Editing a minibinder against a CarD family regulator

The starting design is a 91-residue minibinder that lays one of its strands along a strand of its target, a CarD family transcriptional regulator from Actinomycetota. Every structure and binding outcome here comes from computer prediction, not from measurement.

Target sequence: MGREFREGDLVVYPSHGAGVVTGTEEKTVLGEVRKYYRVYISDAGLTLSVPADGSNLRPCADEASIEEALDMLGREVTEMPSNWSHRLKHNQEKIKSGELLEVAEVVRNLSVYSREHDLSTGERSTLMRARQILVSEIAAVRGLELPEAERLVNRALKGGGAAG

Starting design: DESDDYQLVEASAEAAEVLGEAFGPIDAGTPVVVEMTDPNGDEVTLYLRLNEDGSYLVFIEAPADVSLETVLNILRPHLTDEQFERFLRLL

In the binder's second strand, V33 and E35 form backbone hydrogen bonds with target S49 and T47, and E35 makes a salt bridge with target K27. The preceding binder loop, from F23 to P31, runs across target Y13, S15, H16, N56 and P51 and reaches V29 and L30. Binder M36 and H78 rest against target L46. Each mutant is made from, and compared with, the current lead, which at first is the starting design.

1. Problem: What follows from V32T, which puts a hydroxyl in the binder's second strand? Solution: The edit is predicted to be tolerated, with no real change, and is not kept. Valine and threonine are similar in shape, and both only graze target Y13, S49, V50 and P51. Contact this light probably makes the added polarity matter little.

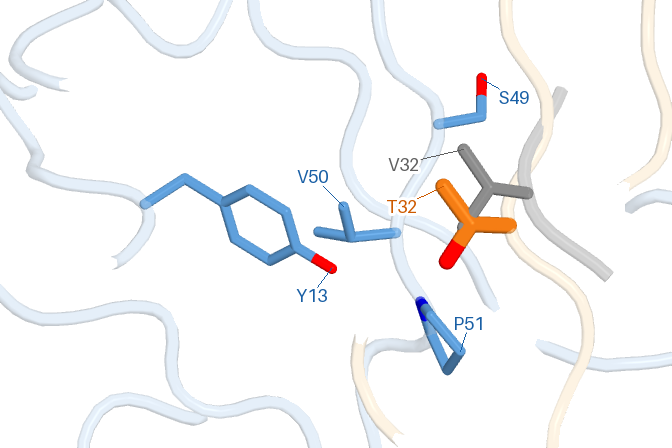
V32T beside target Y13, S49, V50 and P51, with the old side chain gray, the new one orange and target residues blue, as in all the close-ups. The close-ups each come from a single predicted structure, whose polar contacts are dashed; the description keeps to bonds found in a majority of the models.

2. Problem: How does T30H/L88K, with edits in the binder's loop and third helix, compare? Solution: The pair is predicted to be advantageous and becomes the current lead. T30 lay against target R34 and P51, whereas H30 lies against P51, D53 and G54. The backbones of binder G24, P25 and G29 gain hydrogen bonds to target H16, Y13 and R34, respectively. Position 88 has no lasting target contact with either side chain. A better-seated loop is a plausible cause, but neither edit is tested alone.

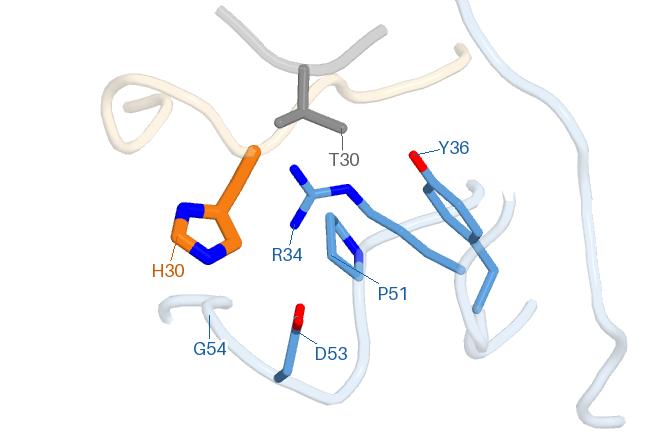
T30H with target R34, Y36, P51, D53 and G54.

3. Problem: What happens with P31A, at the end of the binder's loop? Solution: The prediction is that it is severely damaging, and the current lead stands. P31 nestles against target V29 and L30, and its backbone hydrogen-bonds to target Y36. The mutant cannot be placed reliably, so its contacts are unknown. Proline's ring may both supply a nonpolar surface and hold the backbone in shape as it enters the strand.

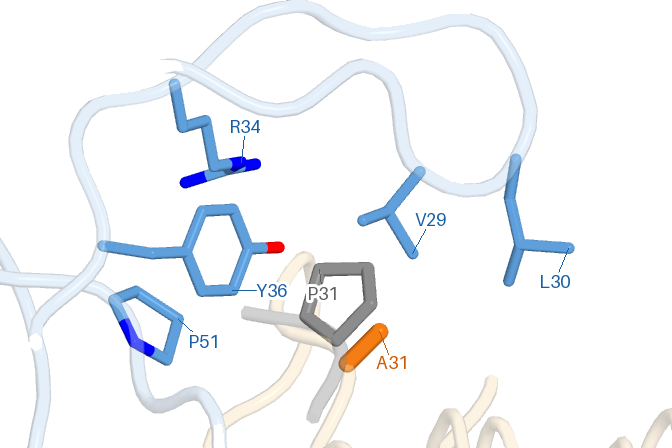
P31A laid onto the earlier design's pose, with target V29, L30, R34, Y36 and P51.

4. Problem: How does the binder's third strand respond to Y47W/R49E? Solution: This mutant is predicted to be damaging and is set aside. Y47 brushed target V29, but W47 finds no consistent partner, and E49 touches target L30 more lightly than R49 did. Binder V33 also loses target V29, and binder F59 loses L30. The hold on this nonpolar patch appears to loosen, though this mutant alone cannot say which edit is responsible.

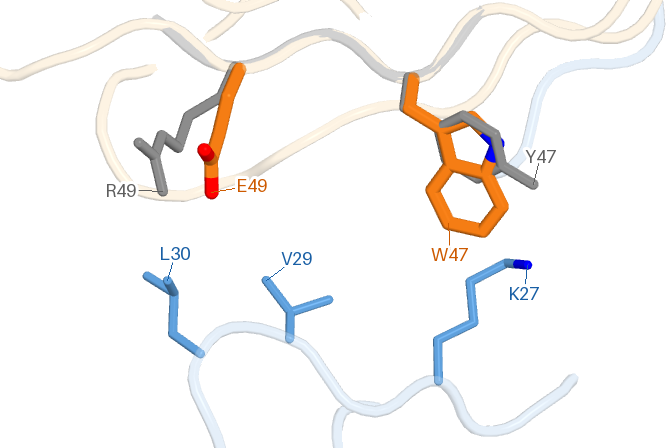
Y47W/R49E near target K27, V29 and L30.

5. Problem: What does R49E do by itself? Solution: Alone, the charge reversal is predicted to be tolerated, leaving the current lead in place. Glutamate rests against target L30 as arginine did, which suggests that a positive charge is unnecessary here. The previous loss therefore points to Y47W, either itself or in combination with R49E.

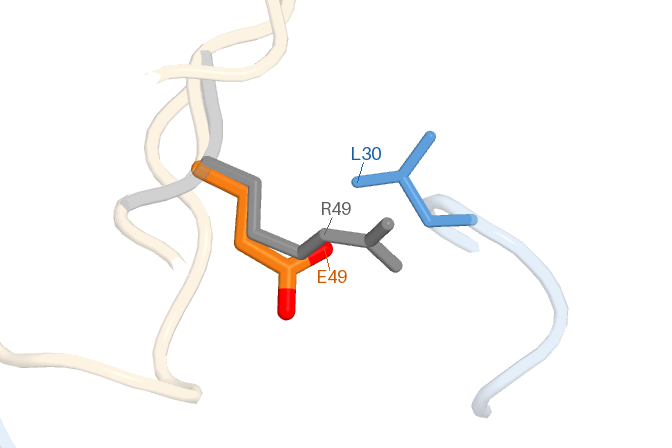
R49E beside target L30.

6. Problem: What comes of V33R/R49K, in the binder's second and third strands? Solution: A damaging effect is predicted, and both edits are dropped. R33 keeps the backbone bond to target S49 but gives up valine's side-chain contacts with V29 and S49, bringing its positive charge close to target K27. K49 only skims target L30. Binder G24 and P25 lose their bonds to target H16 and Y13, although some other contacts form. Charge repulsion is a reasonable suspect, but the edits are not separated.

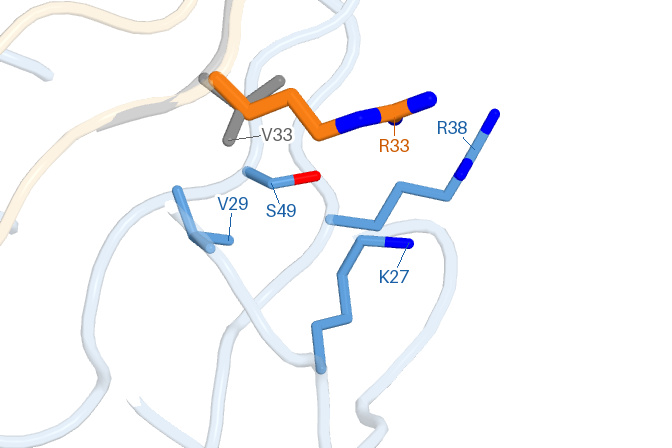
V33R with target K27, V29, R38 and S49.

7. Problem: What is the effect of M36W, a bulkier residue in the binder's second strand? Solution: Tryptophan is predicted to be tolerated without clear gain, so M36 stays. Both side chains lean on target L46, and binder F23 adds a backbone hydrogen bond to target Y13. There seems to be room for the ring, but it finds no additional partner.

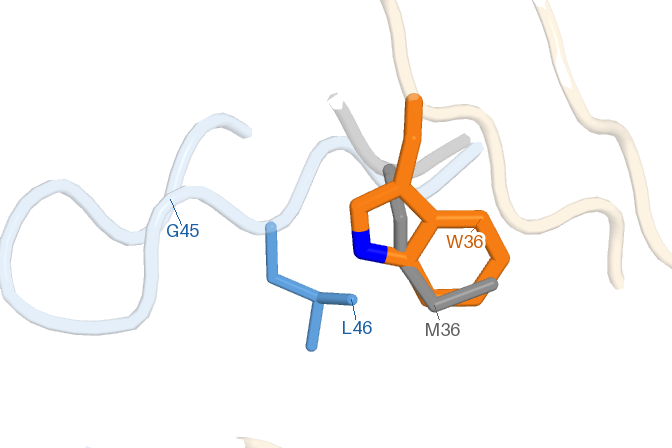
M36W next to target G45 and L46.

8. Problem: How does A22L/Y47W fare, enlarging residues in the binder's first helix and third strand? Solution: Together the edits are predicted to be damaging, and neither is retained. A22 lightly touched target H16 and R129; L22 bonds to H16 through its backbone. W47, like tyrosine, only grazes target V29. Binder F23 gains contacts with target Y13 and H16, but binder G24, P25 and P31 lose theirs with target H16, P14 and L30, respectively. Both mutants containing Y47W fall behind, which casts suspicion on it without clearing A22L.

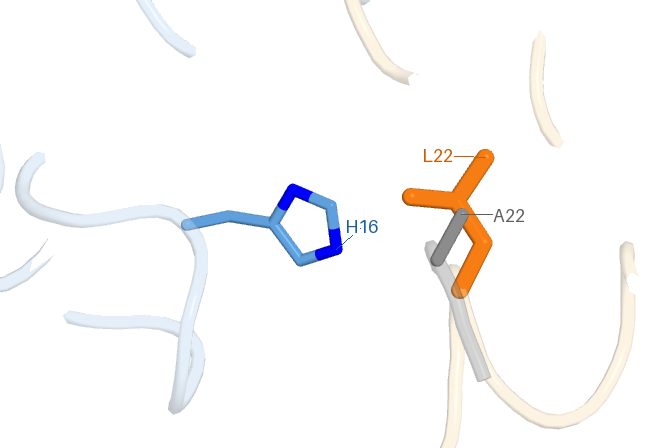
A22L beside target H16.

9. Problem: What results from V32S/H78W, in the binder's second strand and second helix? Solution: The combination is predicted to be strongly damaging and is discarded. In the current lead V32 sits against target V50, a contact the smaller serine loses. W78 keeps histidine's contact with target L46 and adds H16, while binder F23 loses L46 and the G24 and P25 backbones lose target H16 and Y13. The large ring may crowd the loop, or serine may leave a gap; either or both could contribute.

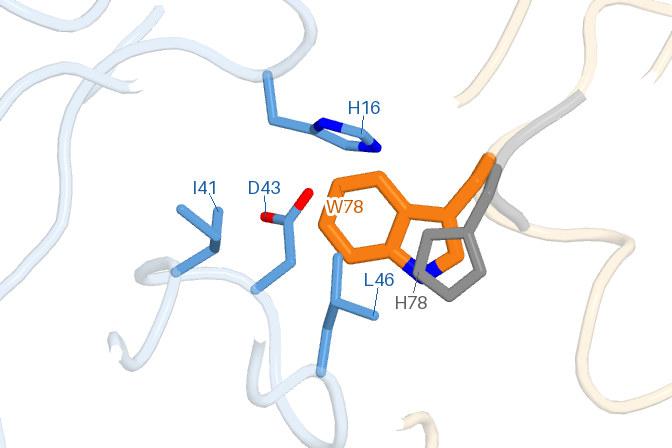
H78W with the old binder laid onto the new pose, showing target H16, I41, D43 and L46.

10. Problem: How does V32I, one carbon larger at the same strand position, compare? Solution: Isoleucine is predicted to be advantageous, and this mutant becomes the current lead. It meets target V50 just as valine did, while binder P31 loses contact with target L30, so the contacts do not explain the gain. Fuller nonpolar filling is one possibility, consistent with the results for threonine and for the serine-containing mutant.

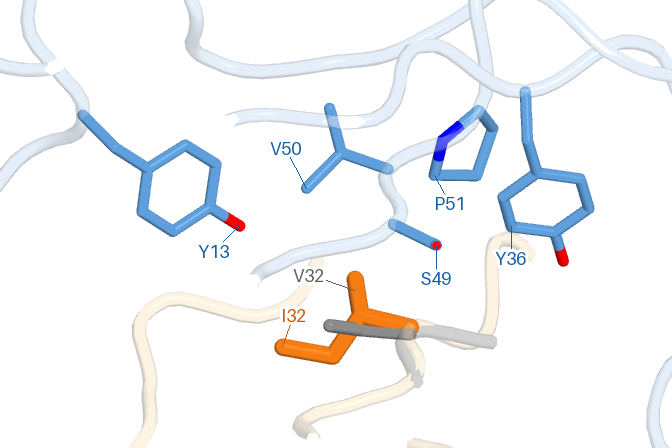
V32I among target Y13, Y36, S49, V50 and P51.

11. Problem: What does G24W, swapping the smallest residue for the largest, do in the binder's loop? Solution: An advantageous change is predicted, and W24 joins the current lead. Glycine offered only a backbone hydrogen bond to target H16. Tryptophan lies against target P14 and S15, reaches helical I95 and K96, and makes backbone bonds to Y13 and S15. Binder F23 and P25 settle onto target Y13, and P25 bonds to target N56, although F23 loses its bond to target H16 and H30 leaves target G54. The broad ring probably anchors the loop by covering surface that glycine cannot reach.

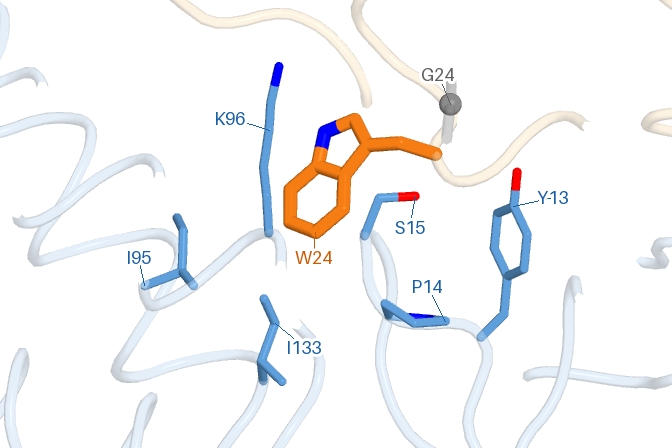
G24W with target Y13, P14, S15, I95, K96 and I133.

12. Problem: What follows a charge reversal in the binder's second strand, E35R? Solution: It is predicted to be damaging, so E35 remains. The backbone bond to target T47 survives, but arginine places a positive charge near target K27. Binder F23 and W24 also lose contacts with target Y13. Repulsion is the likely cost, since the starting design's salt bridge to K27 is not a steady feature of the current lead.

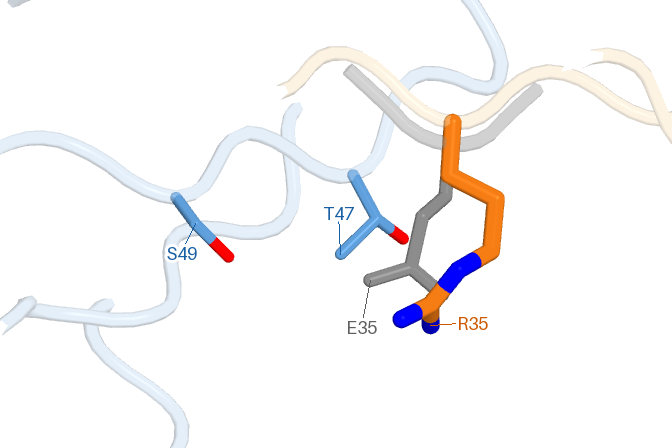
E35R beside target T47 and S49.

13. Problem: How does R49I, a nonpolar replacement in the binder's third strand, fare? Solution: The edit is predicted to be very damaging and goes no further. Isoleucine still contacts target L30. Farther away, binder F23 loses target Y13 and H16 and W24 loses its Y13 bond, while binder A22 gains target R129 and I26 gains Y13 and P14. The local contacts do not account for the loss. Since glutamate was accepted, the position may prefer a flexible polar side chain to a branched nonpolar one.

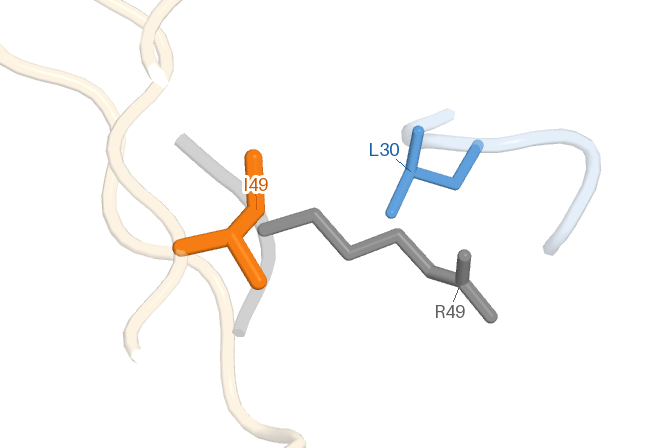
R49I beside target L30.

14. Problem: What happens when V33I adds a carbon in the binder's second strand? Solution: Here the prediction is damaging, and valine is retained. Isoleucine preserves the contacts with target V29 and S49, including the backbone bond, and also touches target K27. No lost contact explains the result. The arginine-containing mutant also reached K27 and fell behind, so space may be limited.

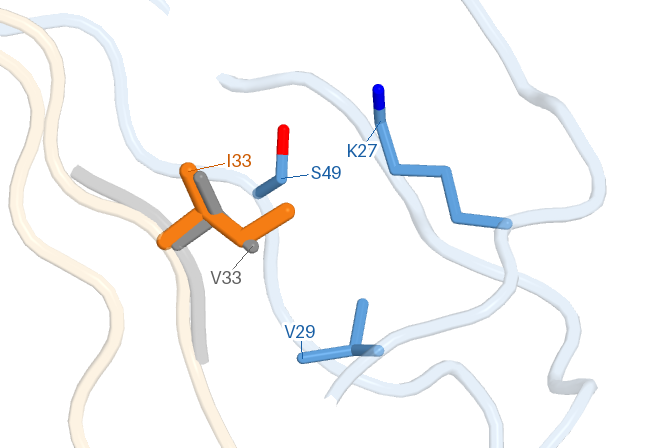
V33I with target K27, V29 and S49.

15. Problem: What is the effect of T37K, farther along that strand? Solution: Lysine is predicted to be tolerated, with no clear difference, and is not adopted. T37 pairs its backbone with target G45, whereas K37 only brushes that residue. This outermost bond of the strand pairing appears to be dispensable.

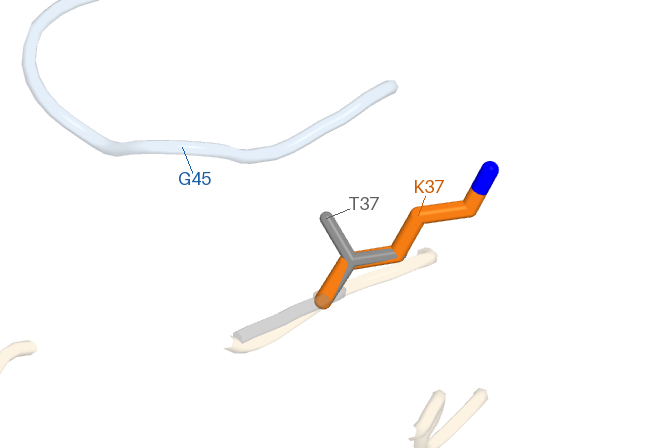
T37K next to target G45.

16. Problem: How does the binder's loop respond to the small, acidic replacement W24D? Solution: A heavily damaging effect is predicted, and the current lead is unchanged. Aspartate hydrogen-bonds to target S15 but loses tryptophan's contacts with Y13, P14, I95 and K96. Binder F23 and P25 also slip off target Y13, although binder I26 moves onto it. A short charged group seems a poor substitute for a broad ring on this partly nonpolar surface.

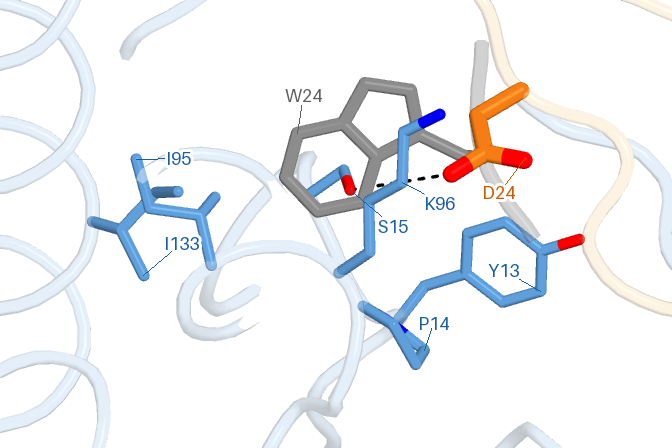
W24D with target Y13, P14, S15, I95, K96 and I133.

17. Problem: What comes of I26M, an unbranched side chain in the same loop? Solution: Methionine is predicted to be sharply damaging, so I26 stays. Isoleucine only skims target Y13 and N56, while methionine presses against Y13 and K96 and bonds to Y13 through its backbone. Despite these and other new contacts, binder F23 loses target Y13, and W24 loses target P14 and its Y13 bond. Methionine may compete with its neighbors for the same surface.

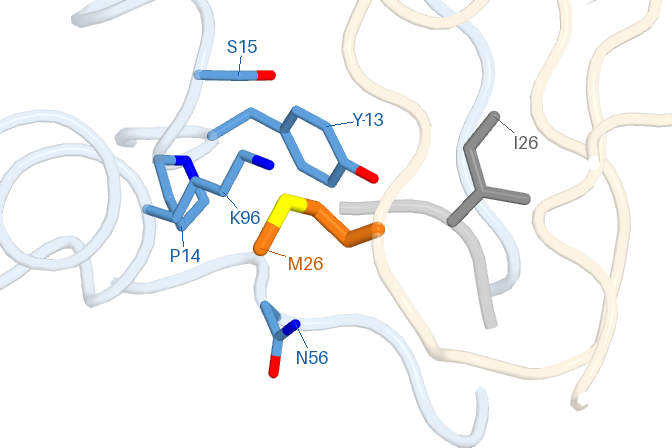
I26M with target Y13, P14, S15, N56 and K96.

18. Problem: How does W24F, a smaller aromatic residue in the loop, compare? Solution: This edit is predicted to be severely damaging and is not kept. Phenylalanine retains target S15, I95 and K96 and adds Q92, but loses P14 and the backbone bond to Y13. Binder F23 and P25 also lose target Y13, though binder I26, I32 and V33 gain contacts. As with aspartate, the loop shifts, suggesting that tryptophan's particular size and shape keep it seated.

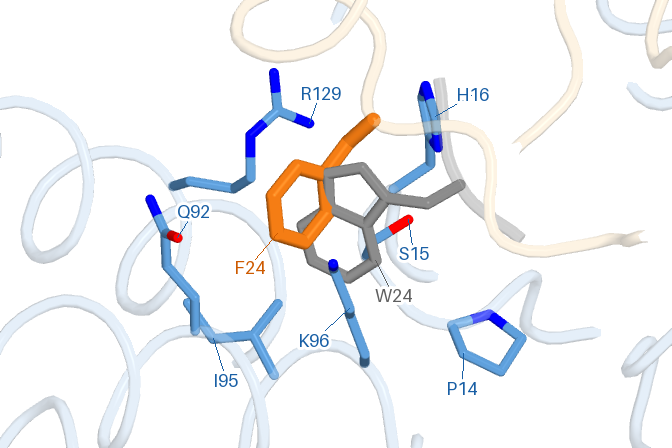
W24F with target P14, S15, H16, Q92, I95, K96 and R129.

The best design overall is the mutant from trial 11, carrying G24W/T30H/V32I/L88K. It is predicted to bind far better than the starting design, and its interface is modelled with confidence.

Final design: DESDDYQLVEASAEAAEVLGEAFWPIDAGHPIVVEMTDPNGDEVTLYLRLNEDGSYLVFIEAPADVSLETVLNILRPHLTDEQFERFKRLL

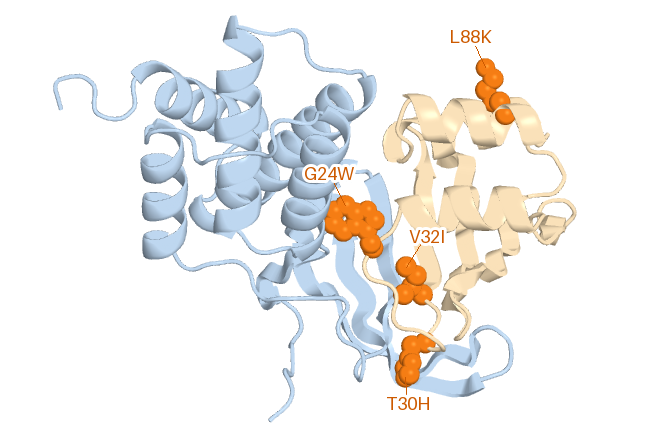
The whole final complex, with the target pale blue, the binder pale orange and the side chains that differ from the start as orange spheres.

For this target, the predictions favor a well-seated loop leading into a paired strand. In the binder's loop they favor tryptophan at 24, spanning target P14, S15, I95 and K96, with F23 and P25 against target Y13. Isoleucine is preferred to methionine at 26, and proline to alanine at 31, beside target V29 and L30. H30, against target R34 and P51, belongs to the favored design, though its benefit is not separated from that of L88K.

Along the binder's strand, where 33 and 35 pair with target S49 and T47, the predictions favor isoleucine at 32 against target V50, compact valine at 33 and glutamate at 35. Binder positions 36 and 37 appear more forgiving, and 49, beside target L30, accepts arginine or glutamate.

The predictions argue against positive charge near target K27, isoleucine at binder 33 or 49, and aspartate or phenylalanine at 24. Tryptophan at 47 or 78 is suspect, although each appears only in double mutants. New contacts are not enough when they come with the loss of the loop's hold on target Y13 and P14.